# Nanobody swaps against an Amycolatopsis polyketide cyclase/dehydrase

Target, polyketide cyclase/dehydrase from Amycolatopsis: MTLTTPGRAETRTISVAAPPARVLEYLADPRHIPEWAPRFATAVDHDHDDIWRVQTEGGPQRVAVRVAADHGVVDVVSADAPNLGLFTRVVPNLTGAELIFSLFFPDGTDPSAVDAQMVVVGEELRAVRDRVESGR

Starting nanobody, numbered sequentially along the chain: QLQLVESGGGLVQAGGSLRLSCTASGFAFLLGWFRQGPGKEREFVASITVISGTTYYADSVKGRFTISRDNAKNTLYLQMNSLKSEDTAVYYCAATLNLFGNPRDGTGYWGKGTRVTVSS

A model of the two together, with the target as the first chain:
């Protein structure tokens, strides 16, 4: 890597009225990605190991889904560039959970595209919350 | 702001070949080609990841089309061989700027398109 400068970091959170384990169980299954991120994924199929094929409006992509459930981790990153993607943490919020999504944007990313992406991230957080709270 | 400029479209006989080009003005995570035929929805043709060069193709073009990229020129190519009348379409260059980007919702970019007509 010839660049050591961090990019633009954006983090959003949502409180979920469910134990952290329920949020993690839902997120750790990549087959659920089209349910909470329908603007990203229309279909998901397992490829091998932790690699999944995702059908997107921008073409098919391979992602690595990296789970460390005992530490509240579910990352969905590019298989081709694992430092790019969605970095997810689930922590206890008293008797419930706090769901944390972080994204990082390299230098040169259009600020309006970052802003548009973060509106979509808000939708995704709400979708996860709604699915988990309803038992789905 | 990322700009995508296509070129290379034209009229070609069935069975012939054509090469499309797309020049990108900045960073892109994924580059690809889409096409829209008469009266049809825009459909995926081929894509390439910028970092690793991994390619994907729609089933309808596998074995006939090749996507490639010249990193030095920041240029995406689509080599189209064994062209058929059903390949007639406006071909669009597209880019996304991150893994979760979508060209249709403001997190991605489209070119203006280049017309390809395949005569029988």
């Amino acid at each position: 890597m010839t660049l050591t400068t961090p990019g633009r970091a954006e983090t959003r959170t949502i409180s979920v009225a469910a134990p952290p384990a329920r949020v993690l169980e839902y997120l750790a299954d990549p087959r659920h990605i089209p349910e909470w991120a329908p603007r990203f994924a229309t279909a998901v199929d397992h490829d091998h190991d932790d690699i999944w094929r995702v059908q997107t409006e921008g073409g098919p992509q391979r992602v690595a889904v990296r789970v460390a459930a005992d530490h509240g981790v579910v990352d969905v990153v590019s298989a081709d560039a694992p430092n790019l993607g969605l970095f997810t943490r689930v922590v206890p919020n008293l008797t419930g959970a706090e769901l944390i999504f972080s994204l990082f944007f390299p230098d040169g990313t259009d600020p309006s595209a970052v802003d548009a992406q973060m509106v979509v991230v808000g939708e995704e957080l709400r979708a996860v919350r709604d699915r988990v709270e309803s038992g789905r | 702001q990322l700009q995508l400029v296509e070129s290379g479209g034209g009229l070609v006989q069935a069975g012939g070949s054509l090469r499309l080009s797309c020049t990108a003005s900045g960073f892109a995570f994924l580059l690809g080609w889409f096409r829209q035929g008469p009266g049809k929805e825009r459909e995926f043709v081929a894509s390439i990841t910028v970092i690793s060069g991994t390619t994907y193709y729609a089933d309808s073009v596998k074995g006939r089309f090749t996507i490639s990229r010249d990193n030095a020129k920041n240029t995406l190519y689509l080599q189209m061989n064994s062209l058929k009348s059903e390949d007639t379409a406006v071909y669009y260059c597209a880019a996304t700027l991150n893994l979760f980007g979508n060209p249709r919702d403001g997190t991605g970019y489209w070119g203006k398109g280049t017309r390809v007509t395949v005569s029988s």

All structures and binding outcomes here are computed predictions, with no measurements behind them.

Candidate 1. Aspartate in place of the binder's Leu99 is predicted to render it far less potent at binding the target. The leucine nestles against target Phe40, Val63, Val77, Ser78 and Gly85, and its backbone hydrogen-bonds to Gln61. With aspartate, no reliable complex emerges, probably because burying a charge in this largely nonpolar site is costly.

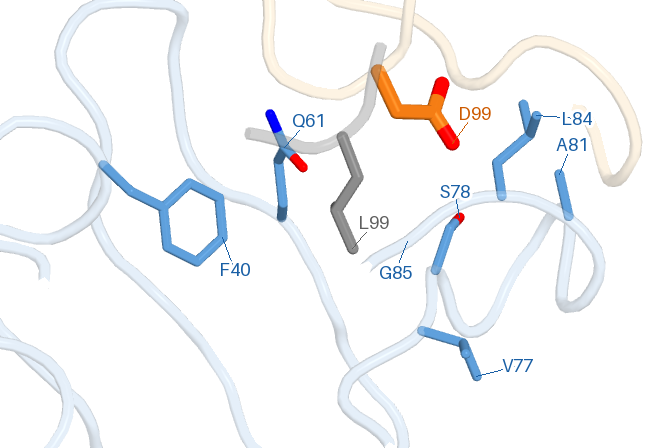
Aspartate in place of Leu99 near target Phe40, Val77 and Ser78, with the old side chain gray, the new one orange and target residues blue. Throughout, dashed lines are the polar contacts of just the one model drawn; the text goes by what most predictions agree on, which may be fewer bonds.

Candidate 2. The variant with arginine in place of Leu97 is expected to bind much worse. The leucine rests on target Thr109, whereas the arginine variant cannot be placed with confidence. A long, charged side chain may fit poorly against this loop.

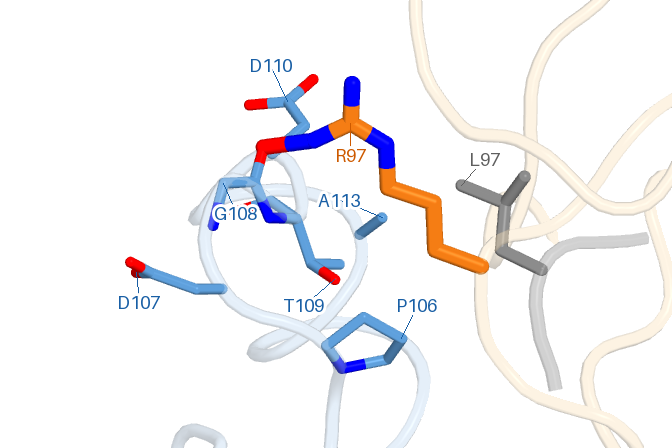
Arginine in place of Leu97, near target Thr109, Asp110 and Ala113.

Candidate 3. With aspartate in place of Leu99 and asparagine in place of Gly106, predicted binding is sharply reduced. Gly106 only grazes target Ala113 and Ala116, and the variant has no dependable bound arrangement. The aspartate alone is enough for such a loss, so the asparagine's effect is unknown.

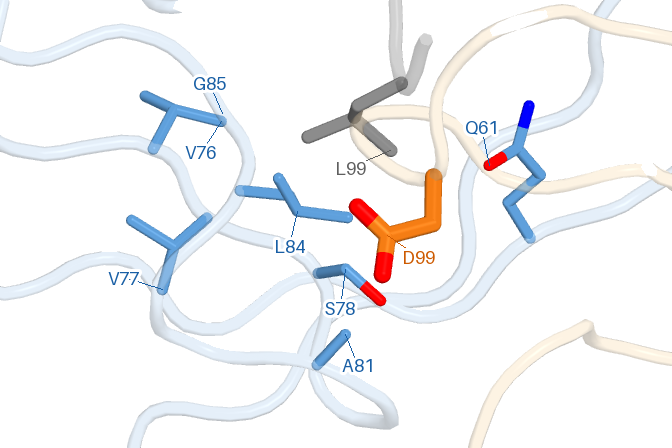
Aspartate in place of Leu99, overlaid on the earlier design's pose near target Gln61, Val77 and Ser78.

Candidate 4. Flagging tyrosine in place of Leu97: predicted binding is about level with the running best. The ring keeps the contact with target Thr109 and reaches Ala113, so there appears to be room for bulk. Elsewhere, target Asp80 gains backbone hydrogen bonds from binder Val50 and Ile51 but loses its bond with Thr54, changes that may offset each other. The starting design stays the running best.

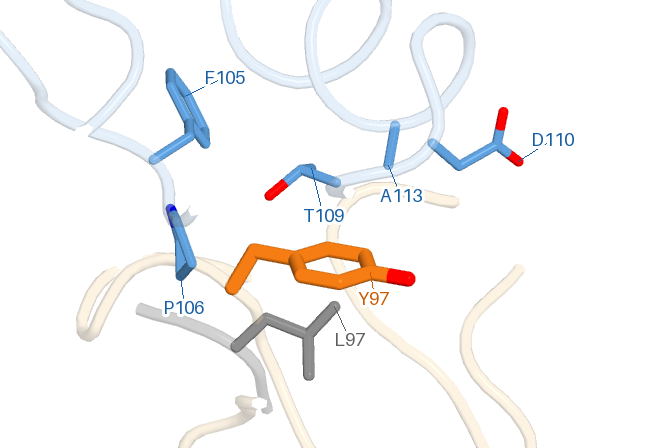
Tyrosine in place of Leu97, near target Thr109 and Ala113.

Candidate 5. Put simply, methionine in place of Ser52 with isoleucine in place of Phe100 is predicted to make this binder stick less tightly. Ser52 hydrogen-bonds to target Asp80, and Phe100 sits among target Trp36, Phe40, Val76 and Leu86. Losing either the hydroxyl or the aromatic ring could matter, but the swaps come together and yield no trustworthy structure.

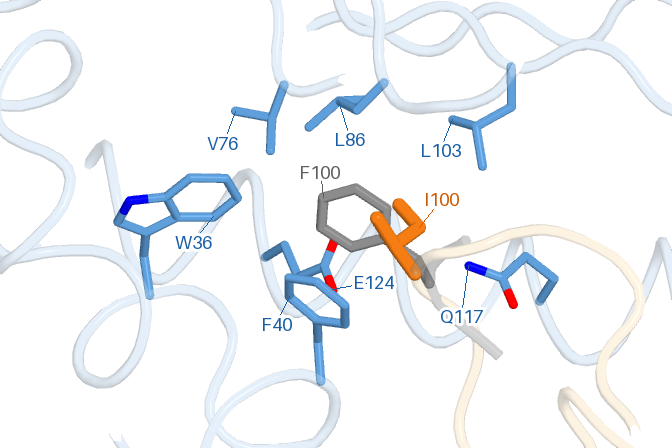
Isoleucine in place of Phe100, near target Trp36, Phe40, Val76 and Leu86.

Candidate 6. There is reason to expect that arginine in place of Leu30 makes binding much stronger. Like leucine, arginine lies against target Gln61, but it also hydrogen-bonds to the backbone of Gly58 and Pro60. Its long arm and donor-rich tip suit backbone carbonyls, which plausibly explains the gain. Binder Phe100 also trades target Trp36 for Gly85 and Leu103, while Leu99 leaves Phe40 and Gly85. This candidate becomes the running best.

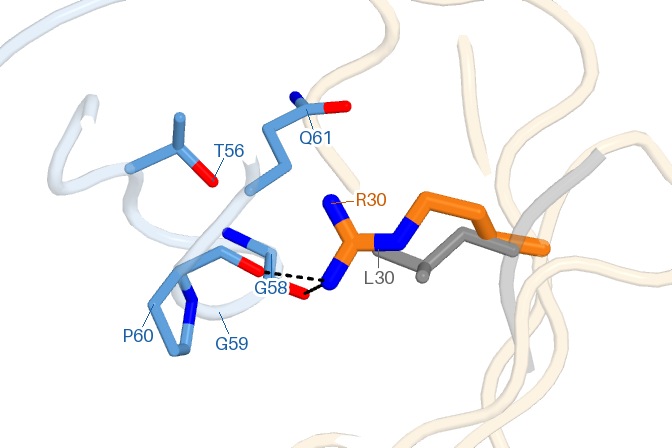
Arginine in place of Leu30, near target Gly58, Pro60 and Gln61.

Candidate 7. Leucine in place of Thr107 renders the binder far less potent in the predictions. Threonine lies against Ala116 and Gln117 on a target helix, and the leucine variant finds no convincing fit. The spot may be too tight or too polar for leucine.

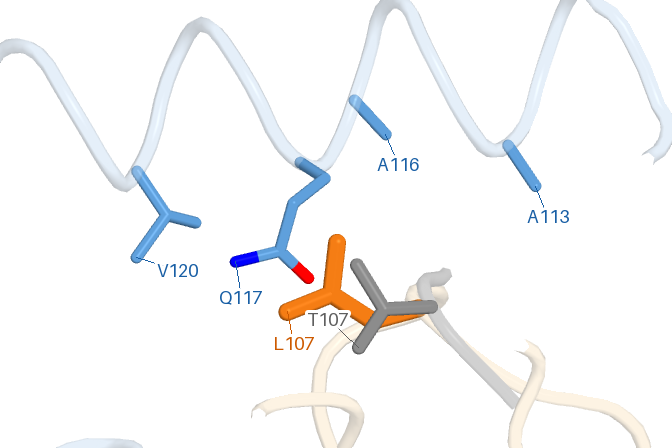
Leucine in place of Thr107, near target Ala116 and Gln117.

Candidate 8. The variant with isoleucine in place of Arg30 is computed to bind worse. It still touches target Gln61 but cannot make the hydrogen bonds to Gly58 and Pro60, and binder Phe100 loses Gly85 and Leu103. This supports the idea that arginine's polar tip is what matters.

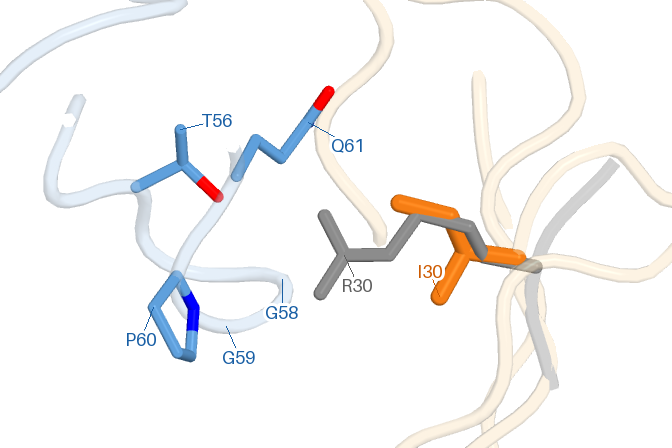
Isoleucine in place of Arg30, near target Gly58, Pro60 and Gln61.

Candidate 9. With valine in place of Leu99, modelled binding is enhanced. The backbone hydrogen bond to target Gln61 and the contact with Ser78 persist, while packing shifts from Gln61, Val63 and Val77 to Leu84 and Gly85. The shorter, still nonpolar side chain may seat more comfortably. Binder Tyr56 gains contact with target Asp80, although Arg30 loses its bond to Pro60. Val99 joins Arg30 in the running best.

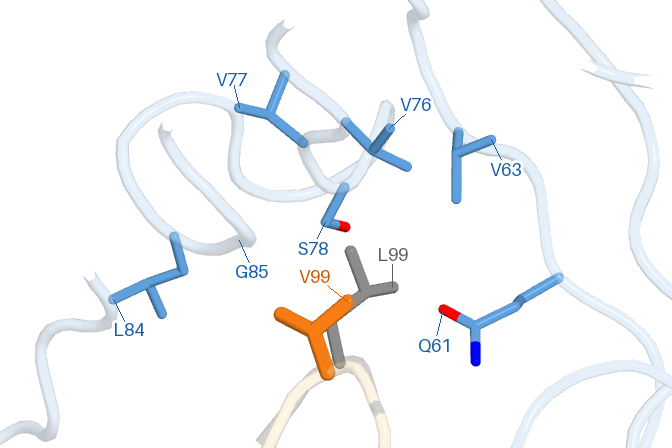
Valine in place of Leu99, near target Ser78, Leu84 and Gly85.

Candidate 10. Flagging valine in place of Thr49: predicted to be looser than the running best. Valine has nearly the same shape and still touches target Asp80, but lacks the hydroxyl that hydrogen-bonds to it. A new bond from binder Thr54 to Asp80 apparently does not compensate.

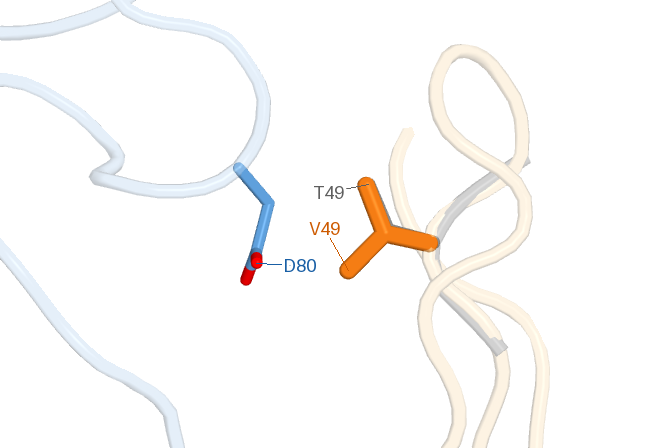
Valine in place of Thr49, beside target Asp80.

Candidate 11. Put simply, valine in place of Leu97 with glycine in place of Arg104 is predicted to make the binder stick more tightly. Leu97 by now touches only target Ala113, whereas valine meets Thr109 as well. Glycine gives up arginine's salt bridge to target Glu57 and makes no lasting contact. That bridge seems dispensable here, though neither swap can be credited alone. Both are carried forward.

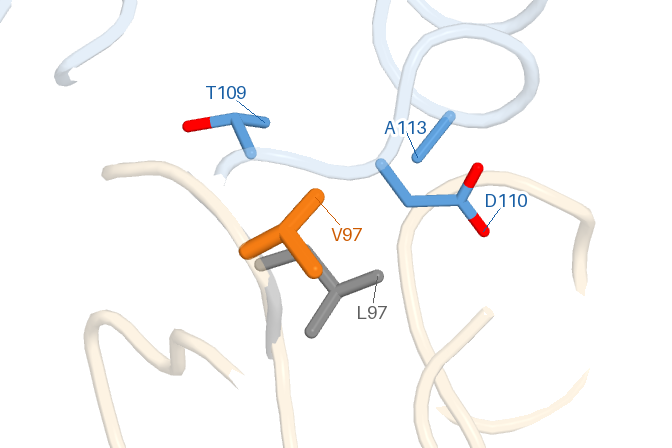
Valine in place of Leu97, near target Thr109 and Ala113.

Candidate 12. There is reason to expect that tyrosine in place of Asn102 weakens binding. Asparagine hydrogen-bonds to the backbone of target Arg39. Tyrosine leans on Glu57 instead, and binder Pro103 loses touch with target Gly58. The small amide probably suits this spot better than a bulky ring.

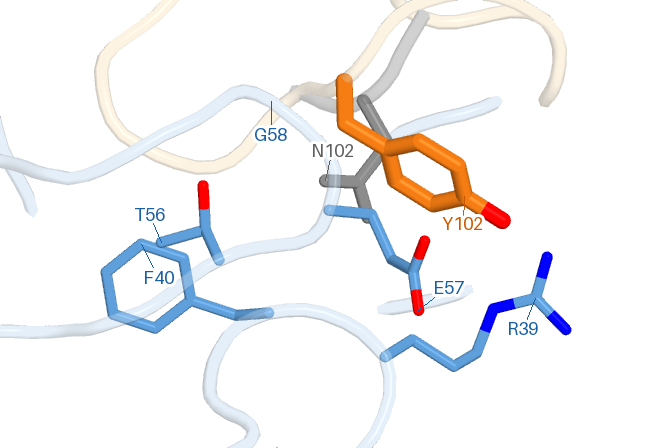
Tyrosine in place of Asn102, near target Arg39, Glu57 and Gly58.

Candidate 13. Glutamine in place of Arg30 with asparagine in place of Val99 is expected to render the binder far less potent. Arg30 again bonds to the target's Pro60 backbone in the running best, and glutamine keeps that bond but loses the packing against Gln61. Asn99 retains its backbone bond and the Ser78 contact but leaves Leu84 and Gly85. A polar group at 99 may be unwelcome, as with aspartate, but either swap could contribute.

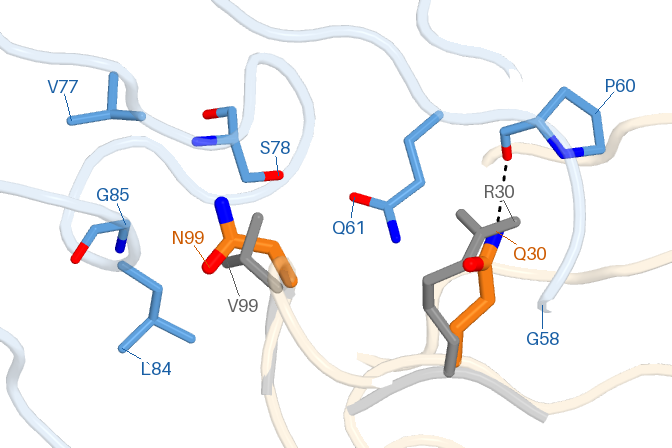
Asparagine in place of Val99 and glutamine in place of Arg30, near target Pro60, Gln61, Ser78 and Leu84.

Candidate 14. The variant with isoleucine in place of Phe29 and aspartate in place of Ser47 is predicted to bind much worse. Phe29 rests on target Leu84, and Ser47 just brushes Pro60. No credible complex results, so contacts cannot show whether the lost ring or the added charge is responsible.

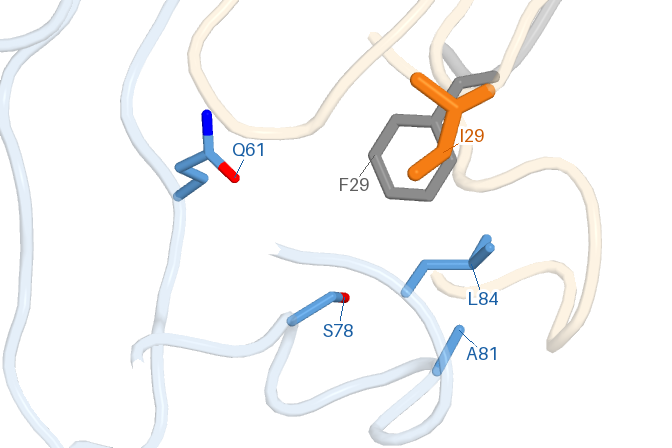
Isoleucine in place of Phe29, near target Ser78 and Leu84.

Candidate 15. With alanine in place of Tyr56, computed binding is reduced. Tyrosine spans target Pro60, Gln61, Arg62 and Asp80, hydrogen-bonding to Asp80 and the Arg62 backbone. Alanine scarcely reaches Pro60, and losing this broad contact likely outweighs a new bond from binder Thr54 to Asp80. The running best is unchanged.

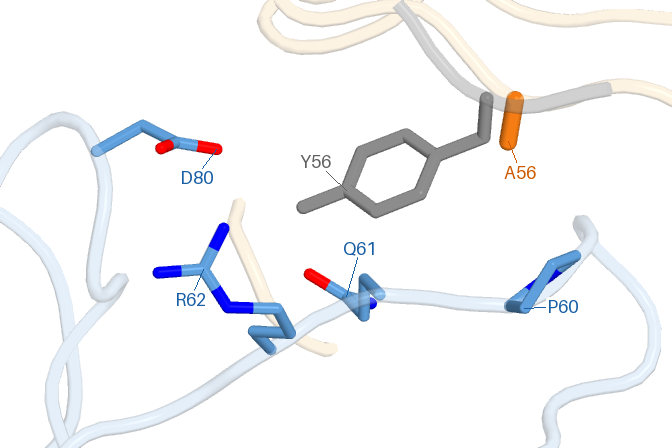
Alanine in place of Tyr56, near target Pro60, Gln61, Arg62 and Asp80.

The overall best is candidate 11, carrying Arg30, Val97, Val99 and Gly104. Its interface is modelled with confidence, and it is predicted to bind far better than the starting design.

Final sequence: QLQLVESGGGLVQAGGSLRLSCTASGFAFRLGWFRQGPGKEREFVASITVISGTTYYADSVKGRFTISRDNAKNTLYLQMNSLKSEDTAVYYCAATVNVFGNPGDGTGYWGKGTRVTVSS

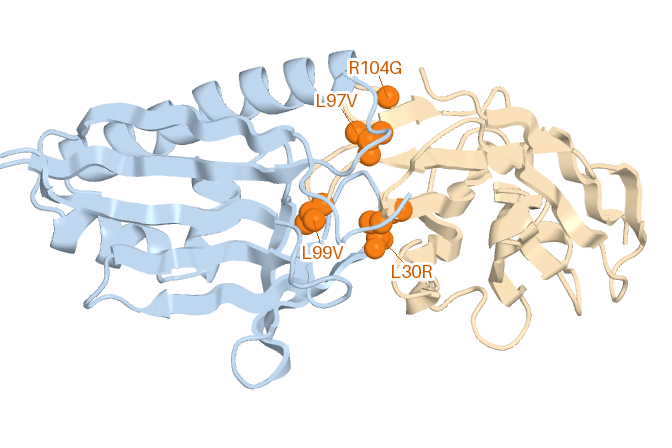
The final complex, with the target pale blue, the binder pale orange and side chains that differ from the start as orange spheres.

The predictions favor a nonpolar center surrounded by hydrogen bonds. At binder position 99 they prefer a compact valine against target Ser78, Leu84 and Gly85, with neighboring Phe100 laying its ring on Phe40, Leu86 and Leu103. Position 30 does best with arginine, which lies along target Gln61 and bonds to the nearby backbone. They also favor a hydroxyl at 49 for target Asp80, tyrosine at 56 to span Pro60 through Arg62 and Asp80, asparagine at 102 for the Arg39 backbone, and threonine at 107 against the helix. Position 97 accepts leucine, tyrosine or valine, with valine favored when paired with Gly104.

The predictions disfavor aspartate at 99, arginine at 97, leucine at 107, and removing the hydrogen-bonding side chains at 30, 49, 56 or 102. Replacing the rings at 29 or 100 also looks risky, though that evidence comes only from paired swaps.